# An antibody Fv against an OmpR/PhoB-type domain

The starting design is an antibody Fv whose heavy and light chains lie across a partly helical surface of an OmpR/PhoB-type domain-containing protein from Actinomycetota. All complexes described here are computer models, and all binding outcomes are predictions drawn from them, with nothing measured.

Target sequence: MIVGEHKKMSSTTSGLSPQEHAVYSVLETHKGRVVSRYNLVREAQLTELSDRRCDALISAIRGHLGSDRIVTVRRRGWMLTD

Starting design: VH: QVQLQQSGPELVRPGASVKMSCKASGYTFTSNNIHWVKQRPGQALEWIGMITPKSGLITLNQKFRGKATLNVDKSSNTAYMQLSSLTSEDSAVYYCARGYVGMNYWGQGTTLTVSS VL: DIQMTQSPASLSASVGETVTITCRASENIENTLTWYQQKQGKSPQLLVYNTKNLGEGVPSRFSGSGSGTQFSLKINSLQPEDFGGYFCQHTFSSTVTFGGGTKLEVK

This is the structural model for those sequences.
Amino acid sequence: MIVGEHKKMSSTTSGLSPQEHAVYSVLETHKGRVVSRYNLVREAQLTELSDRRCDALISAIRGHLGSDRIVTVRRRGWMLTD
Amino acid sequence: QVQLQQSGPELVRPGASVKMSCKASGYTFTSNNIHWVKQRPGQALEWIGMITPKSGLITLNQKFRGKATLNVDKSSNTAYMQLSSLTSEDSAVYYCARGYVGMNYWGQGTTLTVSS
Amino acid sequence: DIQMTQSPASLSASVGETVTITCRASENIENTLTWYQQKQGKSPQLLVYNTKNLGEGVPSRFSGSGSGTQFSLKINSLQPEDFGGYFCQHTFSSTVTFGGGTKLEVK
């Protein structure tokens, strides 16, 4: 038991890639707000990421969180919800 | 200036556990990811895993499942790694590093020596 | 796991020369290739991420290229501070792997 760290300990292992972790971190930073594809790729430092690859990263994250935690907002981007 | 300050060297016996720390400063700790990397003398880098500090979400290299445990303490901007059931194969320098896809800031390393 | 194979393992060169180091991935990793420099006894330092993007403060004599499975790091007009170790890395899959490294030595 690590003193002073009980509330901060993590036991969750996701299997997500570094790119998927990066996308998740950006969405989490903006939780409850829509993040455009352009801003998502830029903030996650995923330069020259194809639209297809970006969609695959979102799909992988949905597989870990449940499909209703990330909302696609038509023509605007994605939003991580509560 | 971004800094990752790692805990000091450790000399431990086989079978023990050790906990290393990585204190981040100069940026918002929860706005980026922390990786842990092993380097044995004269050998290539070996990735242990990563953690997202805000959520605590972890990915471990399969090789280190059951060996390494990753945690963060957001209140102290510190990432931790515990290594268990130590053997001589665990003797190495261990780095923490910040980044999403490129690890752009690295700690100075923690040297672990496992010796009978 | 995706294996990263660097070549050459060792390279001798003189100040002012141009050198190229290669990295091959066992599978298509798209553009997720990163290069690091590591001086003996020191932490690695980011040189290039996503194949060709220079890290902050990295001199323009460094350049990265490639795609898919074949990647290169080129160092134009070597400076004394460029001698040391170089590693490639991918971030395409859930297990990150590094290349075995290239030691760049002064001739």
């Amino acid at each position: 038991m690590i003193v002073g760290e009980h509330k901060k300990m993590s036991s969750t292992t996701s299997g997500l890639s570094p790119q998927e972790h990066a996308v998740y971190s950006v969405l989490e930073t903006h939780k409850g707000r829509v993040v455009s594809r352009y801003n998502l790729v830029r903030e996650a430092q995923l330069t020259e990421l194809s639209d297809r690859r970006c969609d695959a990263l979102i799909s992988a994250i949905r597989g870990h969180l449940g499909s209703d935690r990330i909302v696609t907002v038509r023509r605007r981007g994605w939003m991580l919800t509560d | 200036q971004v800094q990752l300050q790692q805990s000091g060297p450790e000399l431990v016996r086989p079978g023990a556990s050790v906990k290393m720390s990585c204190k981040a400063s100069g940026y918002t700790f929860t706005s980026n990811n922390i990786h842990w990397v092993k380097q044995r003398p004269g050998q290539a880098l070996e990735w242990i895993g990563m953690i997202t500090p805000k959520s605590g979400l972890i990915t471990l290299n399969q090789k280190f499942r059951g060996k390494a445990t990753l945690n963060v303490d957001k209140s102290s901007n510190t990432a931790y790694m515990q290594l268990s059931s130590l053997t001589s194969e665990d003797s190495a320098v261990y780095y923490c590093a910040r980044g999403y896809v490129g690890m752009n800031y690295w700690g100075q390393g923690t040297t672990l020596t496992v010796s009978s | 796991d995706i294996q990263m194979t660097q070549s050459p393992a060792s390279l001798s060169a003189s100040v002012g020369e141009t050198v190229t180091i290669t990295c091959r991935a066992s599978e298509n990793i798209e553009n997720t290739l990163t290069w690091y420099q590591q001086k003996q006894g020191k932490s690695p330092q980011l040189l290039v991420y996503n194949t060709k993007n220079l890290g902050e403060g990295v001199p323009s004599r460094f350049s990265g290229s490639g795609s898919g499975t074949q990647f290169s790091l080129k160092i134009n007009s070597l400076q004394p501070e460029d001698f040391g170790g170089y590693f490639c890395q991918h971030t395409f899959s859930s297990t990150v792997t590094f290349g075995g490294g290239t030691k760049l030595e002064v001739k």

Binder residues carry the prefix H: or L: for the heavy or light chain, and unprefixed residues belong to the target. Numbering runs sequentially along each chain, without an antibody numbering scheme.

At the outset, CDR-H2 runs alongside the target loop around Ser14 and reaches the helix bearing His21, Tyr24 and Glu28. CDR-H3 sets H:Tyr100 against Ala22, Ser25 and Ala44, and H:Val101 against Gln19 and Leu46. CDR-L3 meets Pro18 and Arg53, while the other light-chain loops make polar contacts from Gln45 to Glu48. Each round tests a substitution in the incumbent, the best design up to that point.

## CDR-H2 and the loop around Ser14

Round 1 tries H:L57I, and modelled binding to the target drops. H:Leu57 rests against Ser14, His21 and Tyr24. Isoleucine keeps the two rings but loses Ser14, and the neighbouring H:Ile58 and H:Thr59 lose their hydrogen bonds to that serine as well. Isoleucine is as large as leucine but branches at the β-carbon, so bulk close to the backbone may disturb how this strand meets the loop. The starting design remains the incumbent.

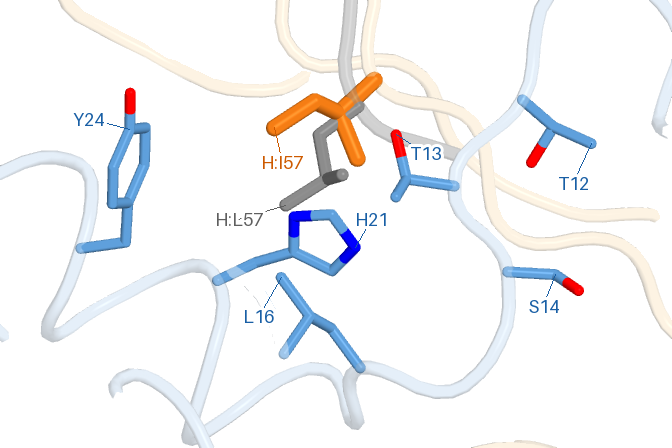
The H:L57I site near Ser14, His21 and Tyr24, with the old side chain in gray, the new one in orange and target residues in blue. Here and below, any dashes link polar atoms that lie close in one sampled model; the text follows the consensus of the predictions, so the two can differ.

As a result of H:I58W in round 2, predicted affinity is gained. H:Ile58 engages the loop through its main chain, pairing with the backbone of Thr12 and Ser14. Tryptophan gives up that pairing but keeps a backbone hydrogen bond to Ser14 and lays its broad ring against Ser10 and Thr13.

The pose also shifts. H:Trp47 reaches Pro18, and H:Tyr100 gains contact with Glu43 and a backbone hydrogen bond to Gln45. Meanwhile H:Thr59 leaves Gly15, and L:Asn50 and L:Asn53 lose their bonds to Thr47. The benefit may come from the ring, the reseating or both. H:I58W is carried forward.

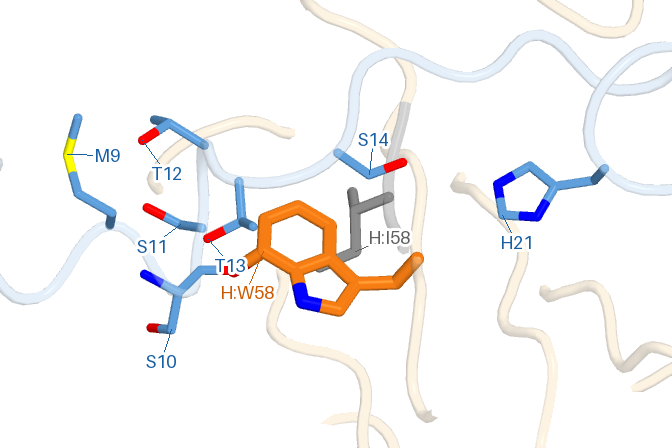
The H:I58W site beside the target stretch from Met9 to Ser14, with His21 also drawn.

## CDR-L3 near Pro18 and Arg53

According to the structural model, L:S93G in round 3 increases binding. Serine and glycine alike only graze Ser17 and Pro18, and the new hydrogen bond that appears, from H:Ser55 to Glu28, lies on the other chain. Glycine permits backbone angles that serine disfavours and may let the loop settle more easily, but the local contacts do not explain the gain. The incumbent now carries H:I58W/L:S93G.

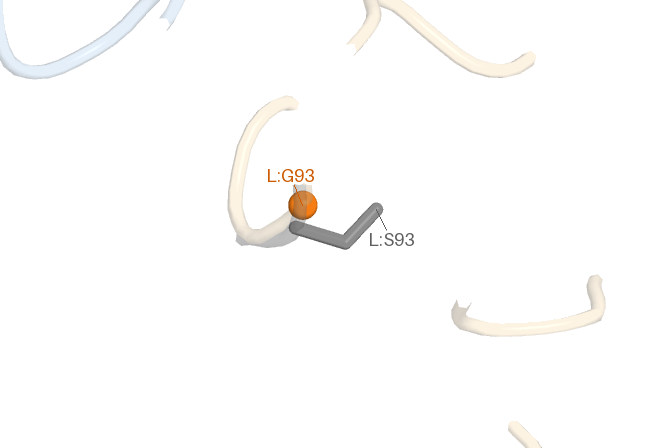
The L:S93G site, with no target residue near enough to be drawn.

In round 4, L:F92V makes for a much worse predicted binder. L:Phe92 lies against Arg53 and hydrogen-bonds to it through the backbone, whereas valine keeps neither interaction and merely brushes Gln19 and Arg53. Elsewhere, H:Thr52 and H:Ser55 lose bonds to Ser25 and Glu28 as they move against Tyr24, and H:Tyr100 leaves Glu43. An aromatic face suits arginine's long, flat-ended side chain, and valine is probably too short to replace it. Phenylalanine stays.

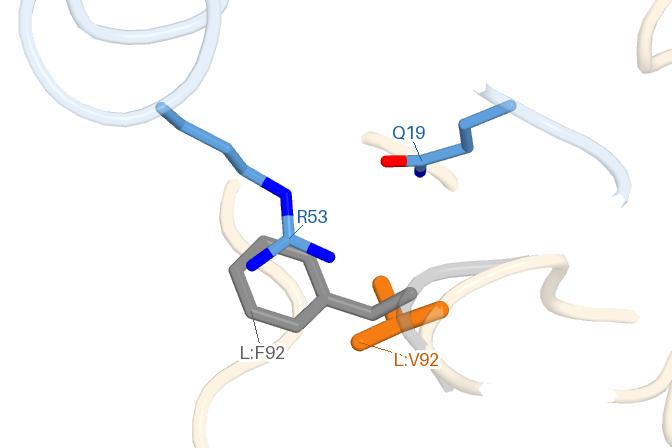
The L:F92V site with Gln19 and Arg53.

## The heavy-chain loops on the helical face

In the model for round 5, H:Y100F renders the binder no more or less sticky toward the target. Phenylalanine covers the same patch as tyrosine, made of Ala22, Ser25, Val26, Glu43, Ala44 and Gln45, and keeps the backbone hydrogen bond to Gln45. Contacts shift elsewhere, with some gained at Tyr24 and some lost at Gln19. The hydroxyl appears dispensable, but removing it brings no advantage, so the incumbent keeps tyrosine.

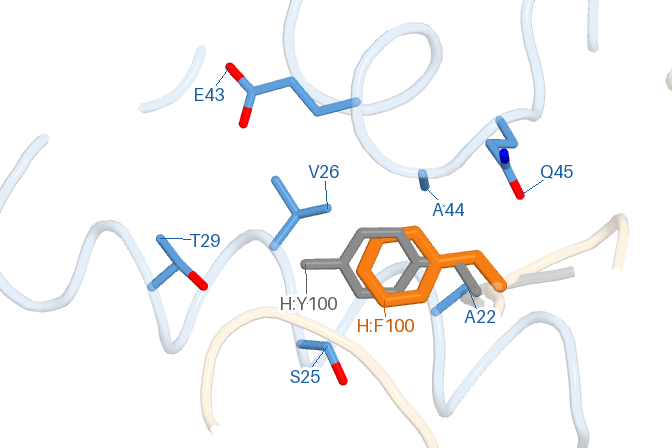
The H:Y100F site among Ala22, Ser25, Val26, Thr29, Glu43, Ala44 and Gln45.

Given H:K54L, the round 6 variant is expected to roughly equal the incumbent. H:Lys54 in CDR-H2 leans on Glu28 and hydrogen-bonds to its backbone, without forming a salt bridge. Leucine retains the packing and drops the bond, which suggests that the aliphatic part of lysine supplies whatever this position contributes. The substitution is not adopted.

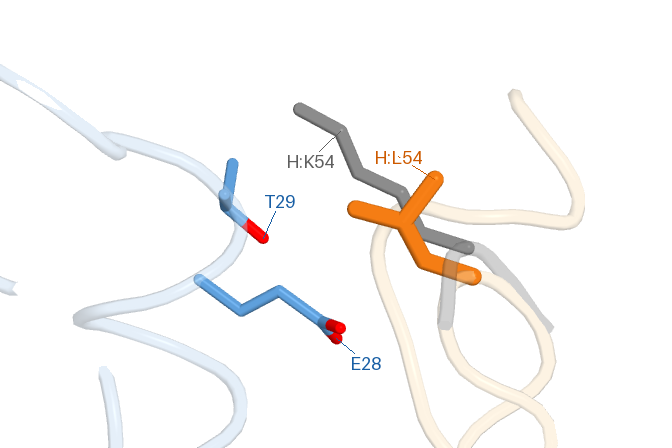
The H:K54L site next to Glu28 and Thr29.

Round 7 tries H:G102A in CDR-H3, and binding rises in the model. Glycine and alanine make the same backbone hydrogen bond to Gln45. The new contacts arise in CDR-H2, where H:Thr52 settles against Tyr24, H:Ser55 hydrogen-bonds to it and H:Thr59 packs against His21. Alanine restricts the backbone and may steady CDR-H3 in a shape that seats the whole heavy chain better, although that is an inference. The incumbent becomes H:I58W/H:G102A/L:S93G.

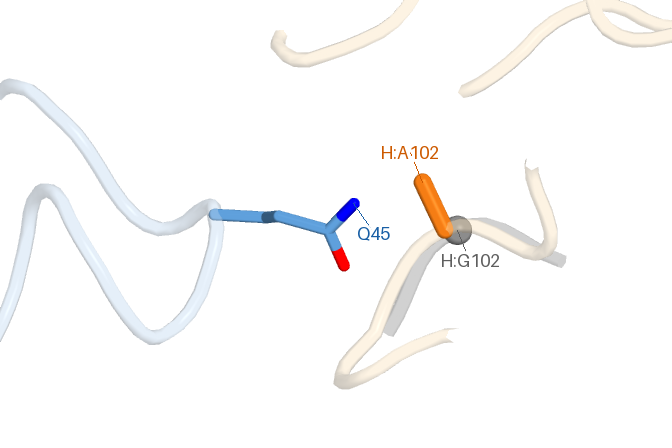
The H:G102A site with Gln45.

With H:G99T in round 8, a great deal of predicted affinity is lost. Both residues make only glancing contact with Gln45. Farther away, the H:Ser55 bond to Tyr24 and the H:Thr59 packing with His21 disappear, as does a backbone pairing of H:Trp58 with Ser14 that the incumbent has by now regained. The local contacts do not account for so large a fall. A β-branched side chain may crowd the base of CDR-H3 or forbid a conformation open to glycine. H:Gly99 is retained.

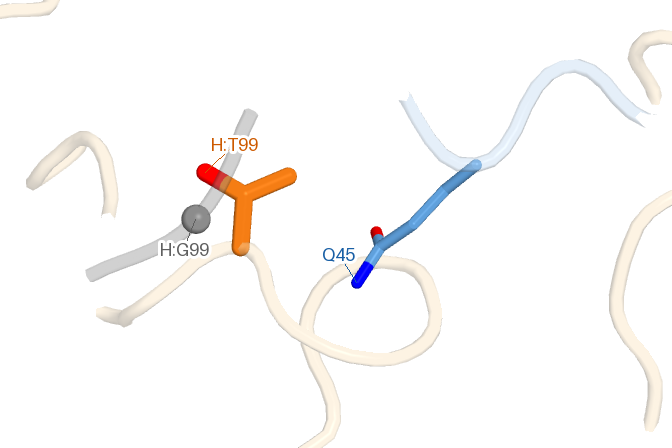
The H:G99T site with Gln45.

The structural model for round 9 has H:Y100V sharply decreasing binding. Valine still touches Ala22, Ala44 and Gln45, but it no longer reaches Ser25, Val26 or Glu43, and the backbone bond to Gln45 is gone. H:Val101 loses Gln19, and CDR-H2 loosens at His21 and Tyr24. Since phenylalanine is tolerated here, the likely requirement is a ring broad enough to span the patch, which a small hydrophobic side chain cannot do. The incumbent is unchanged.

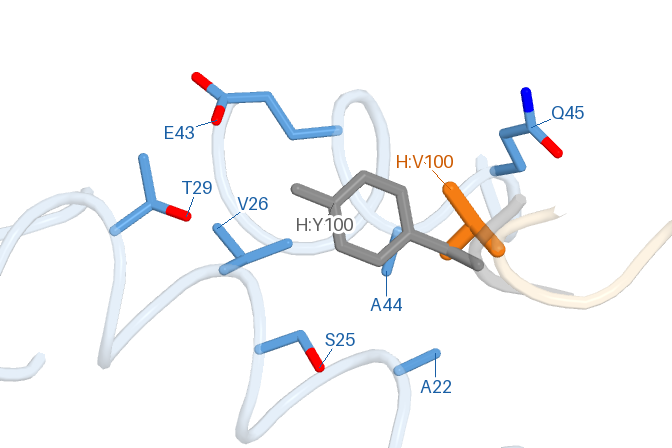
The H:Y100V site among Ala22, Ser25, Val26, Thr29, Glu43, Ala44 and Gln45.

Against the target, H:S55Y in round 10 yields a far weaker predicted binder. Serine's hydrogen bond to Tyr24 is replaced by tyrosine's bonds to Glu28 and Lys31 and by packing with Glu28, and H:Lys54 gains a salt bridge to that glutamate. These contacts look attractive and do not explain the loss. Exposed polar pairs must compete with water, and the large ring may fit this CDR-H2 turn poorly. Serine stays.

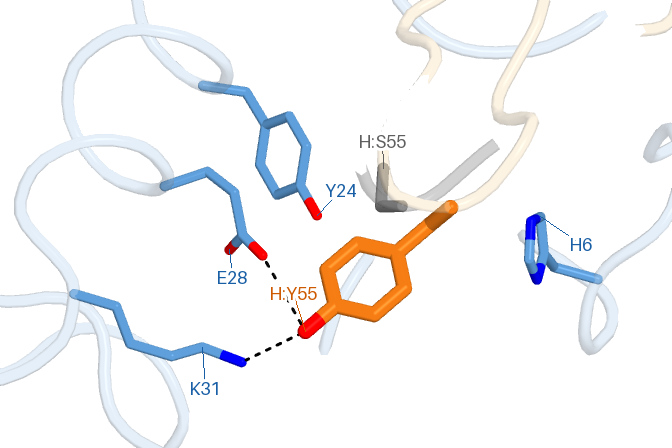
The H:S55Y site with His6, Tyr24, Glu28 and Lys31.

## Side chains around Gln19 and His21

In round 11, H:L57F leaves the modelled binder about as sticky as before. The incumbent's leucine touches Ser14 and Tyr24, while phenylalanine touches Leu16, His21, Tyr24 and His64. H:Trp58 loses its backbone pairing with Ser14, which may offset the wider packing. Taken with round 1, this suggests that the position accepts extra bulk more readily than β-branching. Leucine is kept.

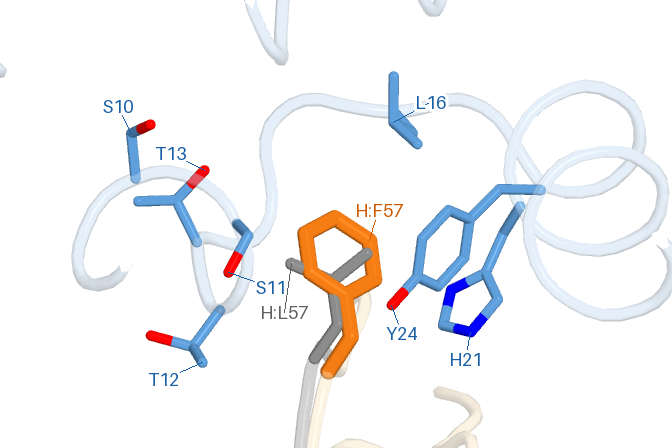
The H:L57F site with Ser10 to Thr13, Leu16, His21 and Tyr24.

The round 12 variant, given H:V101T, is expected to bind about as well as the incumbent. Threonine has nearly the shape of valine and preserves the packing with Gln19 and Leu46 and the backbone bond to Gln45. It trades packing against Gln45 for hydrogen bonds to the backbone of Ala44 and Gln45, which may only repay the cost of taking its hydroxyl out of water. L:Thr32 gains Leu46, while H:Thr52 leaves Tyr24 and L:Thr91 leaves Pro18. Valine remains.

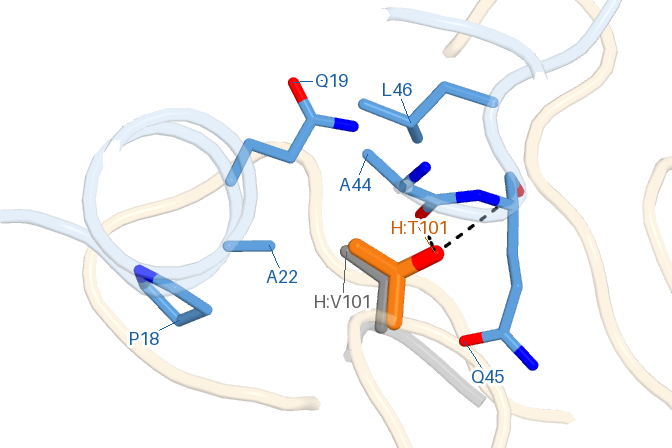
The H:V101T site with Pro18, Gln19, Ala22, Ala44, Gln45 and Leu46.

Round 13 tries L:T91A, and computed binding holds steady. L:Thr91 in CDR-L3 touches Pro18 and hydrogen-bonds to Gln19, whereas alanine scarcely reaches either. The threonine's contacts therefore seem to contribute little, perhaps because other binder residues also cover Pro18 and Gln19. The incumbent stands.

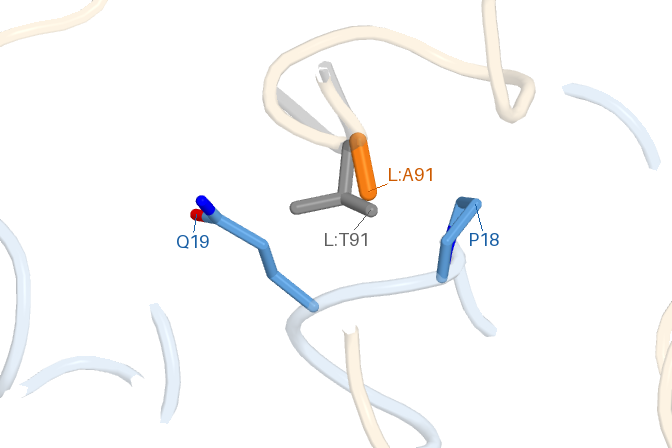
The L:T91A site with Pro18 and Gln19.

As a result of H:T52N in round 14, predicted affinity is neither gained nor lost to any clear degree. H:Thr52 in CDR-H2 hydrogen-bonds to His21 and Ser25 and rests against Tyr24. Asparagine keeps Ser25 and bonds to Glu28 instead, in a shifted pose, so either small polar residue finds partners on this helix. The same contacts of H:Ser55, H:Trp58 and H:Thr59 vanish as in round 8, here without evident cost, a warning against blaming that earlier fall on them alone. Threonine is retained.

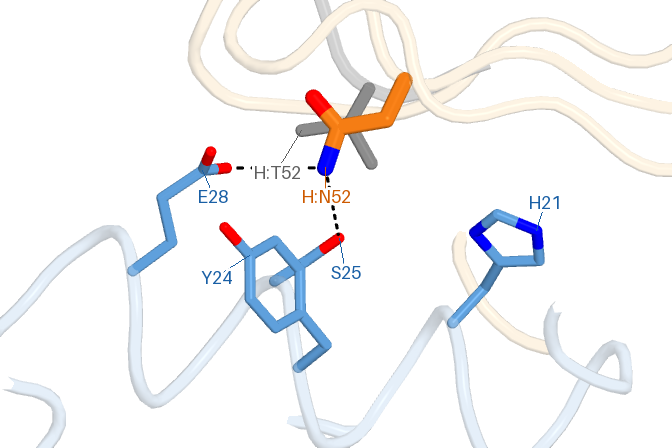
The H:T52N site with His21, Tyr24, Ser25 and Glu28.

According to the model, L:F92W in round 15 leaves binding essentially unaffected. Tryptophan still lies against Arg53 but lacks phenylalanine's backbone bond to it, and L:Thr32 gains a hydrogen bond to Gln19. Set beside the valine of round 4, this points to aromatic coverage of the arginine as the feature that matters. The incumbent keeps phenylalanine.

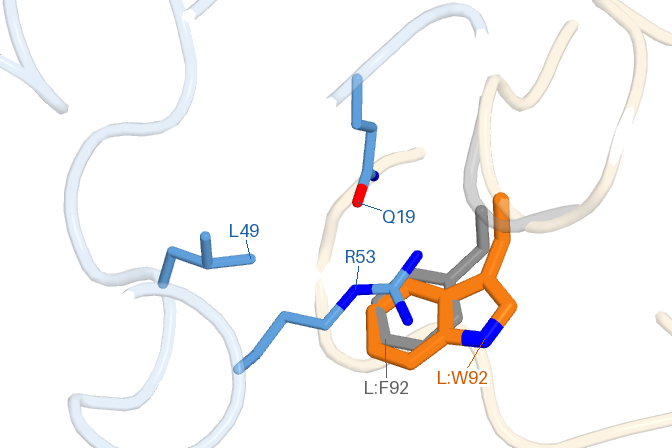
The L:F92W site with Gln19, Leu49 and Arg53.

## The assembled interface

The best design overall is the one established in round 7, H:I58W/H:G102A/L:S93G. It is predicted to bind far better than the starting design, and its interface is modelled with confidence.

Final design: VH: QVQLQQSGPELVRPGASVKMSCKASGYTFTSNNIHWVKQRPGQALEWIGMITPKSGLWTLNQKFRGKATLNVDKSSNTAYMQLSSLTSEDSAVYYCARGYVAMNYWGQGTTLTVSS VL: DIQMTQSPASLSASVGETVTITCRASENIENTLTWYQQKQGKSPQLLVYNTKNLGEGVPSRFSGSGSGTQFSLKINSLQPEDFGGYFCQHTFGSTVTFGGGTKLEVK

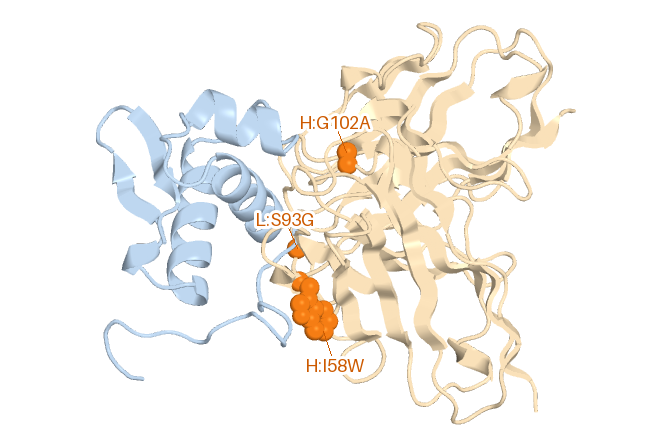
The whole final complex, with the target in pale blue, the binder in pale orange and the side chains that differ from the start as orange spheres.

## What the target wants from a binder

The predictions favour aromatic side chains at three sites. Tyrosine or phenylalanine at H:100 spans the patch from Ala22 to Gln45, phenylalanine or tryptophan at L:92 covers Arg53, and tryptophan at H:58 lies along the loop at Thr12 and Thr13. They also favour glycine at H:99 and L:93 and alanine at H:102, probably for loop shape, since these side chains offer the target little or nothing directly.

Other positions allow more latitude. Leucine or phenylalanine serves at H:57 beside Tyr24, valine or threonine at H:101, threonine or asparagine at H:52, lysine or leucine at H:54, and threonine or alanine at L:91.

The models disfavour shrinking the rings at H:100 or L:92 to valine, placing isoleucine at H:57 or threonine at H:99, and enlarging H:Ser55 to tyrosine. On this surface, extra hydrogen bonds are by themselves a poor guide to predicted affinity, and well-placed rings on suitably shaped loops appear to count for more.